# Fitting a nanobody to an acylphosphatase-like domain

The surface covered by this nanobody was a stretch of β-strands and an adjoining loop on an acylphosphatase-like domain-containing protein from Entelegynae spiders. The strands displayed a mixture of aromatic, aliphatic and charged side chains, and the loop carried a neighboring phenylalanine and tyrosine.

Target sequence: MRGREIIVWRTPRRSWETMESRALPVLVQVDFEVFGDLQGVSFVQHAKTLADRIGVRGWIKLTFYGTAIGQIQGEKEKVDEMALWLRHTGCPRSRIHYVDFQNWRVTDGFEYRKFSARV

Starting nanobody: EVQLVESGGGLVQPGGSLRLSCAASGRTSSINTMGWFRQAPGQEREFVALIHARRPFTDYSDSAKGRFTISRDNAKNTVYLQMNSLKPEDTGVYFCAAVAGNSLNSEYWGQGTQVTVSS

Backbone model:
């Protein structure tokens, strides 16, 4: 099964040869919708701050239902960290009731230049 | 593009029941969440209920809890709102609303159906 591409590191011959990286990070992307008490707590701004800090790209917005929808993409470990924040942590005064993650996929590159808060 | 058509509104006495329907058409596979808002004259639209398109997750406003039940029929792409123990304050135009997962237009409204609760 090829659901994921494994990054192959070359064995360095000398210490400076580690800079000759052929590694390709495993990039993943997922769609999400967060259900909970997210209005009036700057949820979208907190999400952007986290994404910028850890290098996750994509977008987020609040809907007329008060849910937060969007997409996150980046290195698998960083996307997993962001997904856990969306599911379990949230921002101060938010309450996360339920999160739907859909369309998990490995990507060949980035579709977004940054993480954007949309209106 | 998603189109939403409501039906089932009407005149009912206090304590009565109505069942609203919302049929979705177009790109219905992109819908993540459907539900209902209502609007009384001179007031802003207020949330009533939502249902997730694929998961057994629903949510209700405080005024709807215990009296209203949202459900869906996937084969018909239709969402229902069963309204019991209706009160005059439930009077208003009921709008079906959907959130779809895409980066362009994510929010869709129906045209509304009138519900009048009066002797």
């Amino acid at each position: 099964m090829r659901g994921r591409e494994i990054i192959v590191w070359r064995t360095p011959r000398r210490s400076w040869e580690t800079m000759e990286s052929r590694a390709l990070p495993v990039l993943v992307q997922v769609d999400f919708e967060v259900f909970g008490d997210l209005q009036g707590v700057s949820f979208v701004q907190h999400a952007k701050t986290l994404a910028d800090r850890i290098g996750v790209r994509g977008w987020i917005k609040l809907t007329f239902y008060g849910t937060a929808i969007g997409q996150i993409q980046g290195e698998k470990e960083k996307v997993d960290e962001m997904a856990l924040w969306l599911r379990h942590t949230g921002c101060p005064r938010s309450r996360i009731h339920y999160v739907d993650f859909q369309n998990w996929r490995v990507t060949d590159g980035f579709e977004y230049r940054k993480f954007s808060a949309r209106v | 593009e998603v189109q939403l058509v409501e039906s089932g509104g009407g005149l009912v006495q206090p304590g009565g029941s109505l069942r609203l329907s919302c049929a979705a058409s177009g790109r219905t596979s992109s819908i993540n969440t459907m539900g209902w808002f209502r609007q009384a004259p001179g007031q802003e639209r207020e949330f009533v209920a939502l249902i997730h398109a694929r998961r057994p997750f629903t949510d209700y406003s405080d005024s709807a809890k215990g009296r209203f039940t949202i459900s869906r029929d996937n084969a018909k792409n239709t969402v229902y709102l069963q309204m019991n123990s209706l009160k005059p304050e439930d009077t208003g135009v009921y709008f079906c609303a959907a959130v779809a997962g895409n980066s362009l237009n994510s929010e869709y409204w129906g045209q509304g159906t009138q519900v009048t609760v009066s002797s």

All structures and binding outcomes described here were computed predictions, not laboratory measurements. Residues are numbered sequentially along each chain, without an antibody numbering scheme. Each round introduced one or two mutations into the working design, the best nanobody up to that point, and was judged against it.

## CDR1, CDR2 and the strand surface

Round 1 changed the nanobody's arginine 54 to isoleucine, and predicted binding was much weaker. This CDR2 arginine had formed a salt bridge with the target's Asp100 and a hydrogen bond with its Gln102. Isoleucine can make neither with its side chain, a likely reason for the loss, although the variant could not be placed reliably on the target.

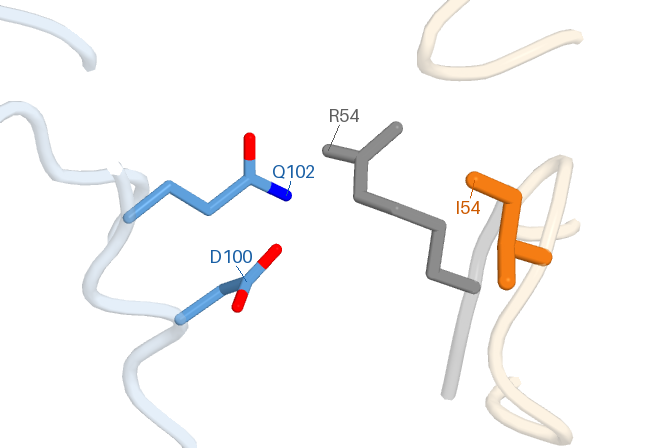
Arginine 54 to isoleucine, with the old side chain in gray, the new one in orange and the target's Asp100 and Gln102 in blue. In every panel, a dashed line is a polar contact in that particular model; only those that persist from model to model count as bonds in the text.

In round 2, mutating asparagine 32 to histidine in CDR1 was predicted to diminish binding sharply. The asparagine had only grazed the target's Glu33 and Gln102, so its contacts did not explain so large an effect. A rigid ring may have been hard to accommodate, but the modelled complex was too uncertain to tell.

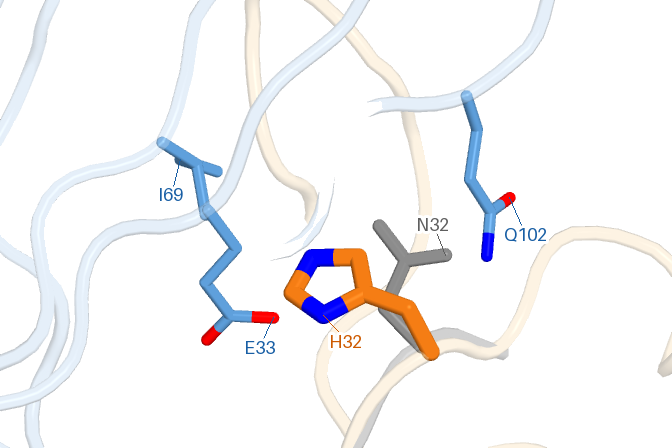
Asparagine 32 to histidine, overlaid on the earlier design's pose, with the target's Glu33, Ile69 and Gln102.

Round 3 took methionine 34 to tyrosine, giving a variant predicted to bind far more weakly. This CDR1 methionine had made only marginal contact with the target's Tyr65, and no dependable arrangement emerged for the variant. The equivalent residue usually points into a nanobody's core, so a bulky ring may have disturbed the loop's support.

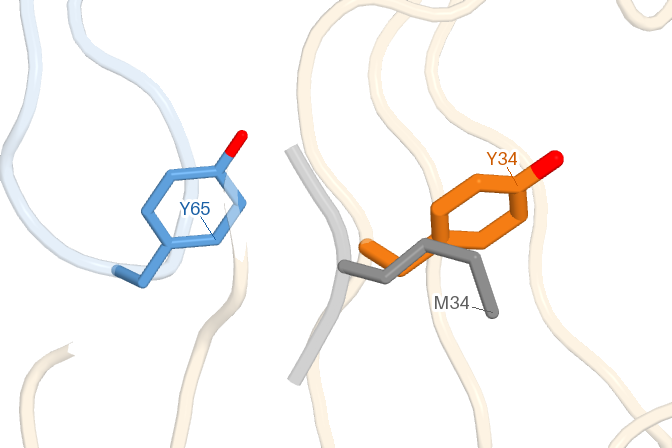
Methionine 34 to tyrosine, near the target's Tyr65.

Round 4 combined arginine 55 to lysine in CDR2 with asparagine 102 to arginine in CDR3. Predicted binding was weaker. Arg55 had lain against the target's Tyr98 and hydrogen-bonded to it, whereas the nanobody's Asn102 had no stable partner. Lysine keeps the charge but lacks arginine's flat, multi-donor tip. That made it a plausible cause, though the paired mutations and an unreliable complex left the matter open.

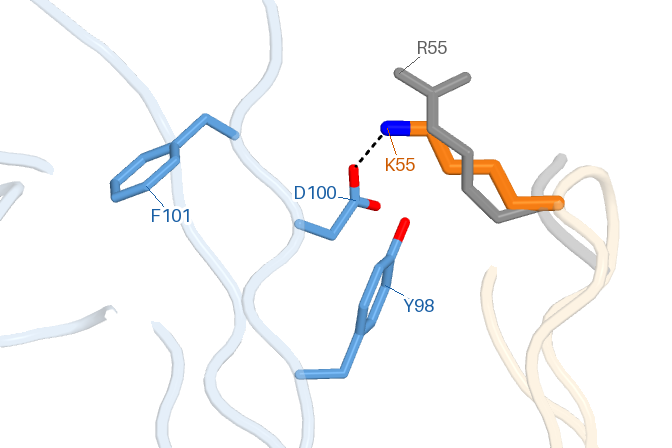
Arginine 55 to lysine, with the target's Tyr98, Asp100 and Phe101.

Round 5 paired histidine 52 to tyrosine with glutamate 107 to isoleucine, and the nanobody was predicted to bind much more weakly. In CDR2, His52 had touched the target's Phe35 and hydrogen-bonded to its Asp100. In CDR3, Glu107 had rested against the target's Thr63 and Phe64, hydrogen-bonding to the latter's backbone. Crowding by tyrosine or loss of the glutamate's bond could each have mattered, and there was no trustworthy structure to separate them.

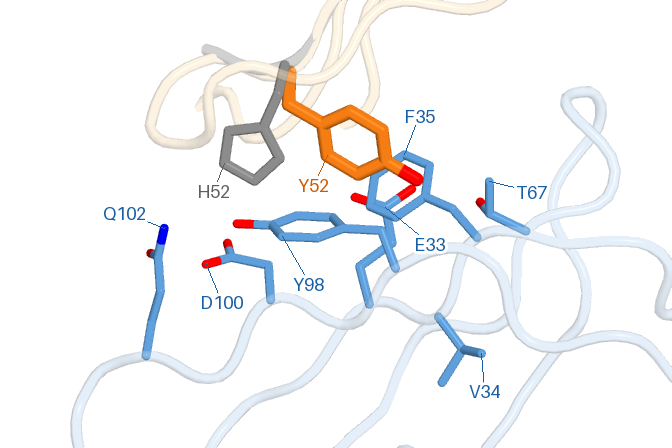
Histidine 52 to tyrosine, overlaid on the earlier design's pose, among target residues including Glu33, Phe35, Tyr98 and Asp100.

Round 6 changed phenylalanine 57 to tyrosine in CDR2, which was predicted to boost binding. The phenylalanine had nestled against the target's Phe35 and Tyr98. Tyrosine kept both contacts and also reached the target's His97, so the added hydroxyl apparently extended an existing aromatic fit without disrupting it. This variant became the working design.

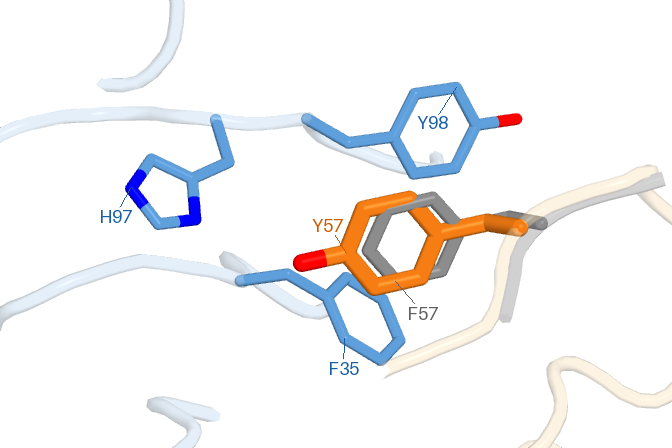
Phenylalanine 57 to tyrosine, beside the target's Phe35, His97 and Tyr98.

In round 7, the mutation of arginine 54 to asparagine left predicted binding weaker. The salt bridge to the target's Asp100 and the hydrogen bond to its Gln102 both disappeared, leaving only a faint touch on Gln102. Taken with the isoleucine result, this suggested that polarity alone was insufficient and that arginine's reach and charge mattered in this setting.

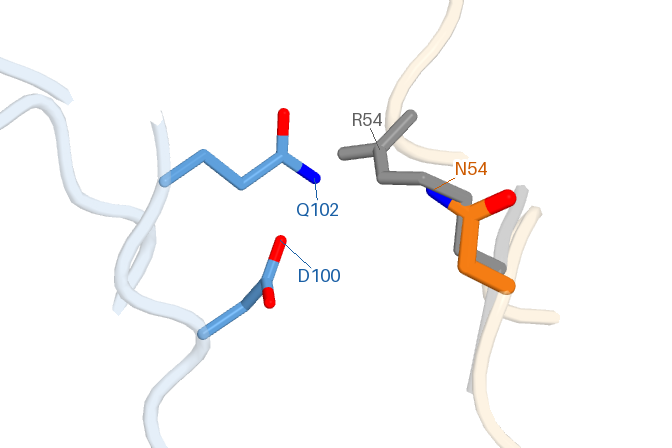
Arginine 54 to asparagine, with the target's Asp100 and Gln102.

## Around the target's aromatic loop

Round 8 converted glutamate 107 to lysine, and predicted binding became far weaker. In the working design, this glutamate formed a salt bridge with the target's Lys61 as well as its hydrogen bond to the Phe64 backbone. The variant's placement was uncertain, but lysine would face a like charge and could not accept that hydrogen bond. Isoleucine in round 5 had also lacked both the negative charge and the acceptor.

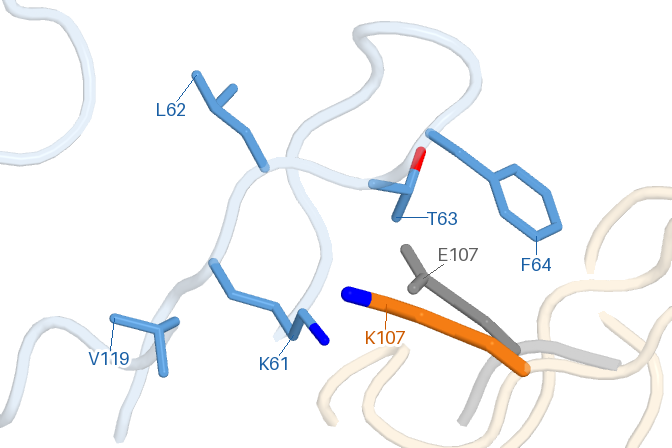
Glutamate 107 to lysine, overlaid on the earlier design's pose, with target residues including Lys61, Thr63 and Phe64.

Changing alanine 100 to leucine in round 9 was predicted to diminish binding greatly. This CDR3 alanine had scarcely met the target's Ile69, and the variant found no convincing position on the target. The contacts offered no explanation, though a larger side chain might have altered the shape of CDR3.

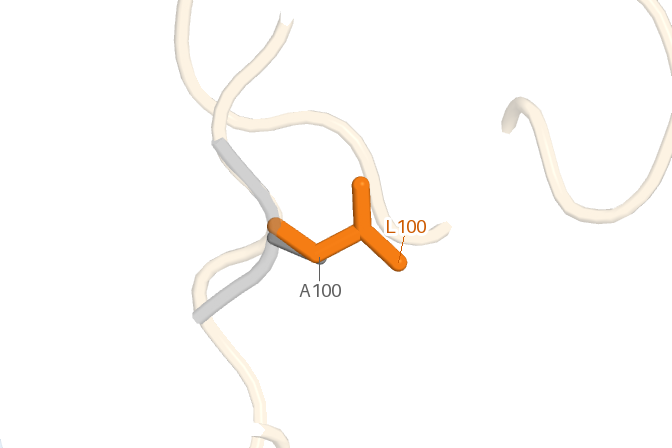
Alanine 100 to leucine, with no target residue close enough to be drawn.

Round 10 mutated glycine 35 to serine at the end of CDR1. The result was predicted to bind much more weakly. The glycine's backbone had hydrogen-bonded to the target's Tyr65, which was also surrounded by the nanobody's Phe37, Phe47 and Leu50. No reliable complex was obtained, but even a small side chain could have taken up room that the tyrosine needed.

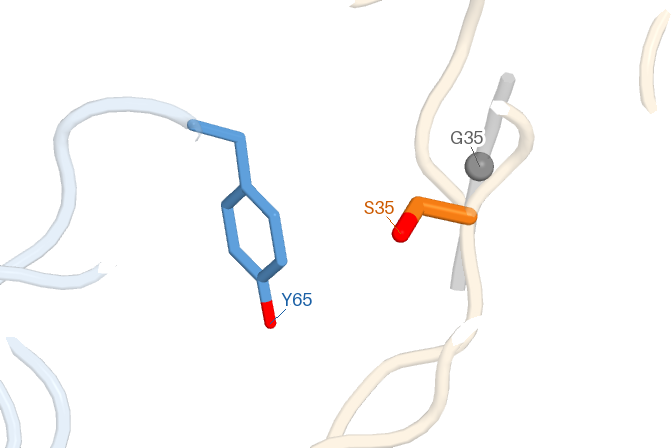
Glycine 35 to serine, next to the target's Tyr65.

## CDR2, CDR3 and the neighboring strands

Round 11 brought together histidine 52 to serine and serine 106 to asparagine, and predicted binding was much stronger. The new Ser52 gave up histidine's contact with the target's Phe35 and its hydrogen bond to Asp100, which it now only brushed. In CDR3, Ser106 had been in slight contact with the target's Lys61, whereas Asn106 settled against its Ile69. The nanobody's Arg55 also gained a hydrogen bond to the backbone of the target's Phe101.

A smaller residue at position 52 may have let CDR2 seat differently, or the asparagine may have improved the fit of CDR3. Neither mutation was tested alone, so the gain belonged to the pair, and both entered the working design.

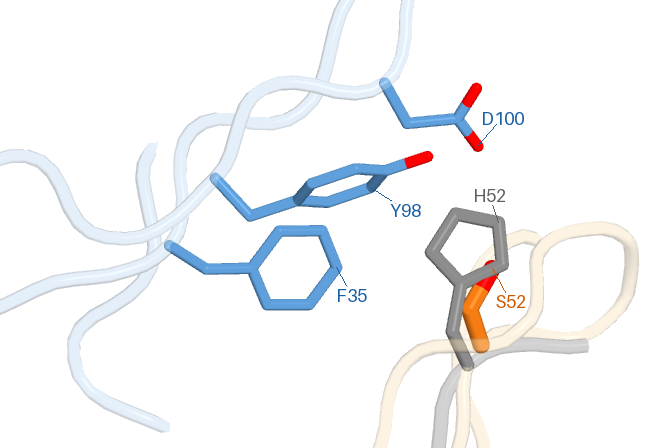
Histidine 52 to serine, with the target's Phe35, Tyr98 and Asp100.

In round 12, asparagine 105 to aspartate in CDR3 gave a nanobody predicted to bind more weakly. Neither residue had a lasting contact with the target, but the surroundings shifted. The nanobody's Val99 and Asn106 lost the target's Ile69, while its Asn32 gained that contact and its Leu104 reached the target's Lys61 and Arg118. The new charge seemed to act indirectly, rearranging the loop into a less favorable fit.

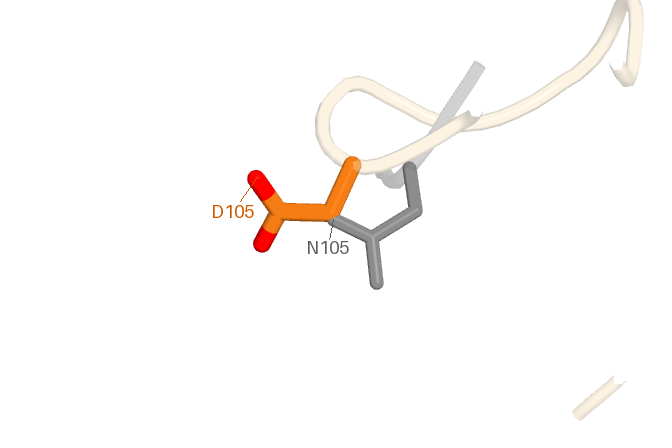
Asparagine 105 to aspartate, with no target residue near enough to be shown.

Round 13 replaced glycine 101 with leucine in CDR3, and the variant was predicted to bind more tightly. Glycine had made no consistent contact, but leucine lay against the target's Phe32, Ile69 and Gln102. The nanobody's Asn32 also gained hydrogen bonds to the target's Glu33 and Asp100. Leucine probably covered an unused, partly hydrophobic patch, and it was kept in the working design.

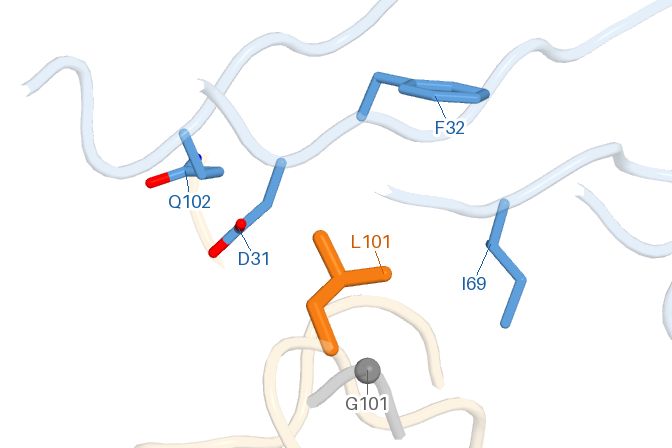
Glycine 101 to leucine, with the target's Asp31, Phe32, Ile69 and Gln102.

Round 14 changed the nanobody's asparagine 102 to glycine, leaving predicted binding about the same. Asparagine had skimmed the target's Asp31 and Gln71, and glycine retained only a glancing contact with Asp31. The nanobody's Arg55 lost its hydrogen bond to the target's Phe101 backbone, at no evident cost. The asparagine side chain appeared to contribute little, and the mutation was not adopted.

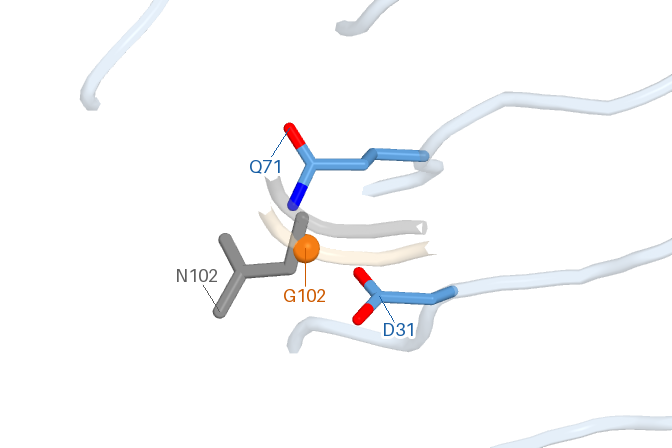
Asparagine 102 to glycine, near the target's Asp31 and Gln71.

With asparagine 106 to tyrosine in round 15, predicted binding was far weaker. Asparagine had fitted against the target's Ile69, and the tyrosine variant could not be positioned with any certainty. Since serine and asparagine had both been accommodated here, the large ring probably exceeded the available space.

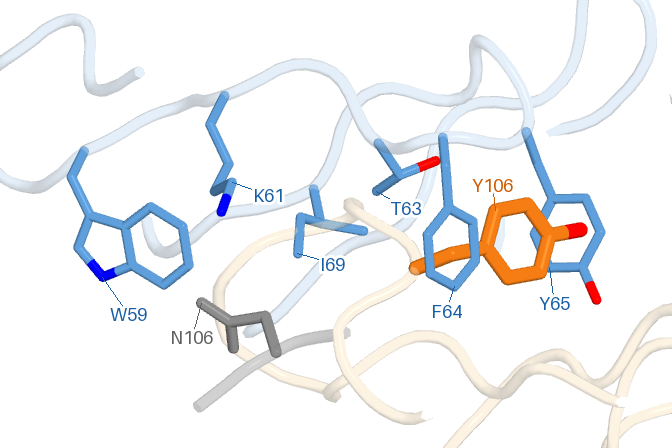
Asparagine 106 to tyrosine, overlaid on the earlier design's pose, with target residues including Trp59, Lys61, Phe64 and Ile69.

Round 16 tested asparagine 102 to arginine on its own, and predicted binding was essentially unchanged. Arginine made fuller contact with the target's Asp31 and reached its Asn103. The nanobody's Asn32 gained a hydrogen bond to the target's Gln102, while its Leu101 lost contact with that residue, so the changes may have offset one another. The working design kept asparagine. This tolerance also pointed toward the lysine at position 55 as the cause in round 4, although the surrounding sequence had since changed.

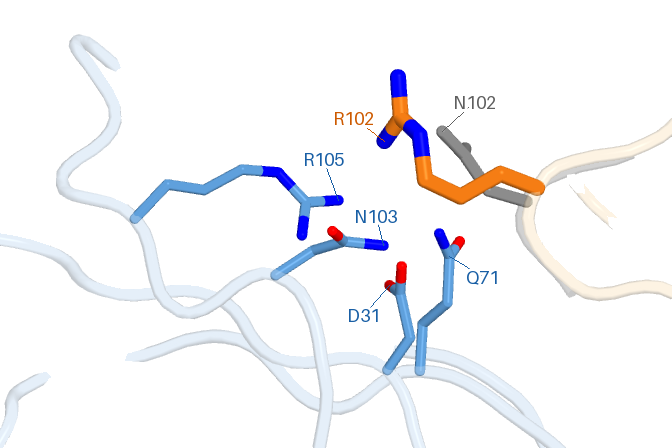
Asparagine 102 to arginine, with the target's Asp31, Gln71, Asn103 and Arg105.

## Between the target's Phe35 and Tyr65

Round 17 mutated leucine 50 to aspartate in CDR2, which was predicted to diminish binding. Leucine had spanned the target's Phe35 and Tyr65, but aspartate touched only Tyr65. The nanobody's Arg55 lost its salt bridge to the target's Asp100 and its hydrogen bond to the Phe101 backbone. Arg54 took over the salt bridge, and the nanobody's Ser52 and Asn32 reached the target's Phe35 and Gln102, respectively. These gains apparently did not repay the cost of putting a charge in an aromatic setting.

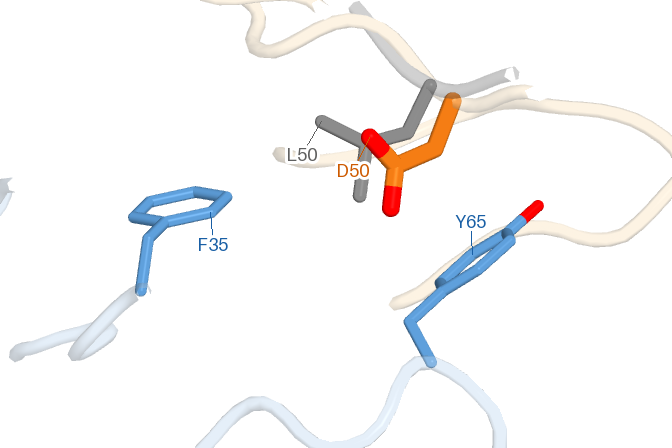
Leucine 50 to aspartate, with the target's Phe35 and Tyr65.

Round 18 joined threonine 33 to tyrosine with leucine 50 to methionine, and the pair was predicted to bind much more weakly. In CDR1, Thr33 had hydrogen-bonded to the target's Glu33 and touched its Tyr65, which Leu50 also contacted along with Phe35. Tyrosine may have crowded the site, or flexible methionine may have filled it less well. The modelled complex was unreliable, and neither mutation could be singled out.

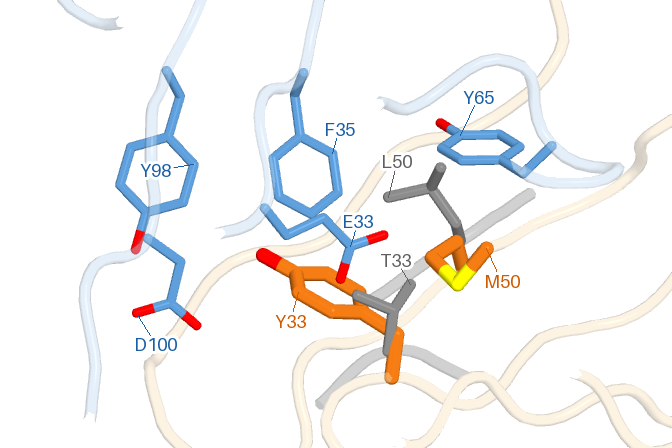
Threonine 33 to tyrosine and leucine 50 to methionine, with the target's Glu33, Phe35, Tyr65, Tyr98 and Asp100.

## The interface as a whole

The best design overall came from round 13. It carried phenylalanine 57 to tyrosine, histidine 52 to serine, serine 106 to asparagine and glycine 101 to leucine. It was predicted to bind far more tightly than the starting nanobody, and its interface was modelled with confidence.

Final nanobody: EVQLVESGGGLVQPGGSLRLSCAASGRTSSINTMGWFRQAPGQEREFVALISARRPYTDYSDSAKGRFTISRDNAKNTVYLQMNSLKPEDTGVYFCAAVALNSLNNEYWGQGTQVTVSS

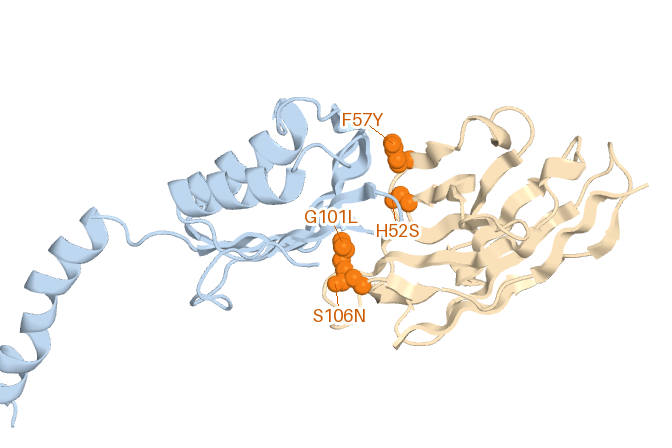
The whole final complex, with the target in pale blue, the nanobody in pale orange and side chains that differ from the start as orange spheres.

The predictions favored a binder that enclosed the target's Phe64 and Tyr65 in hydrophobic side chains, supplied here by Phe37, Phe47, Leu50, Ala97, Val99 and Trp109. Glycine at binder position 35 left room for the target's tyrosine. On the strands, they favored tyrosine at binder position 57 against the target's Phe35, His97 and Tyr98, and leucine at position 101 against its Phe32 and Ile69.

The favored polar partners were the binder's Glu107 for the target's Lys61 and Phe64 backbone, and its Asn32 and Thr33 for the target's Glu33. The target's Asp100 was best met by an arginine from CDR2. Arg54 filled that role at first and Arg55 did so in the final design, which argued for keeping both. Serine at binder position 52 and asparagine at 106 were favored as a pair, while position 102 tolerated very different side chains.

The predictions weighed against larger side chains at binder positions 32, 34, 35 and 100, an aromatic ring at 106, a negative charge at 50 or 105, and a positive charge at 107. Light contact with the target did not by itself make a position a good place to add bulk.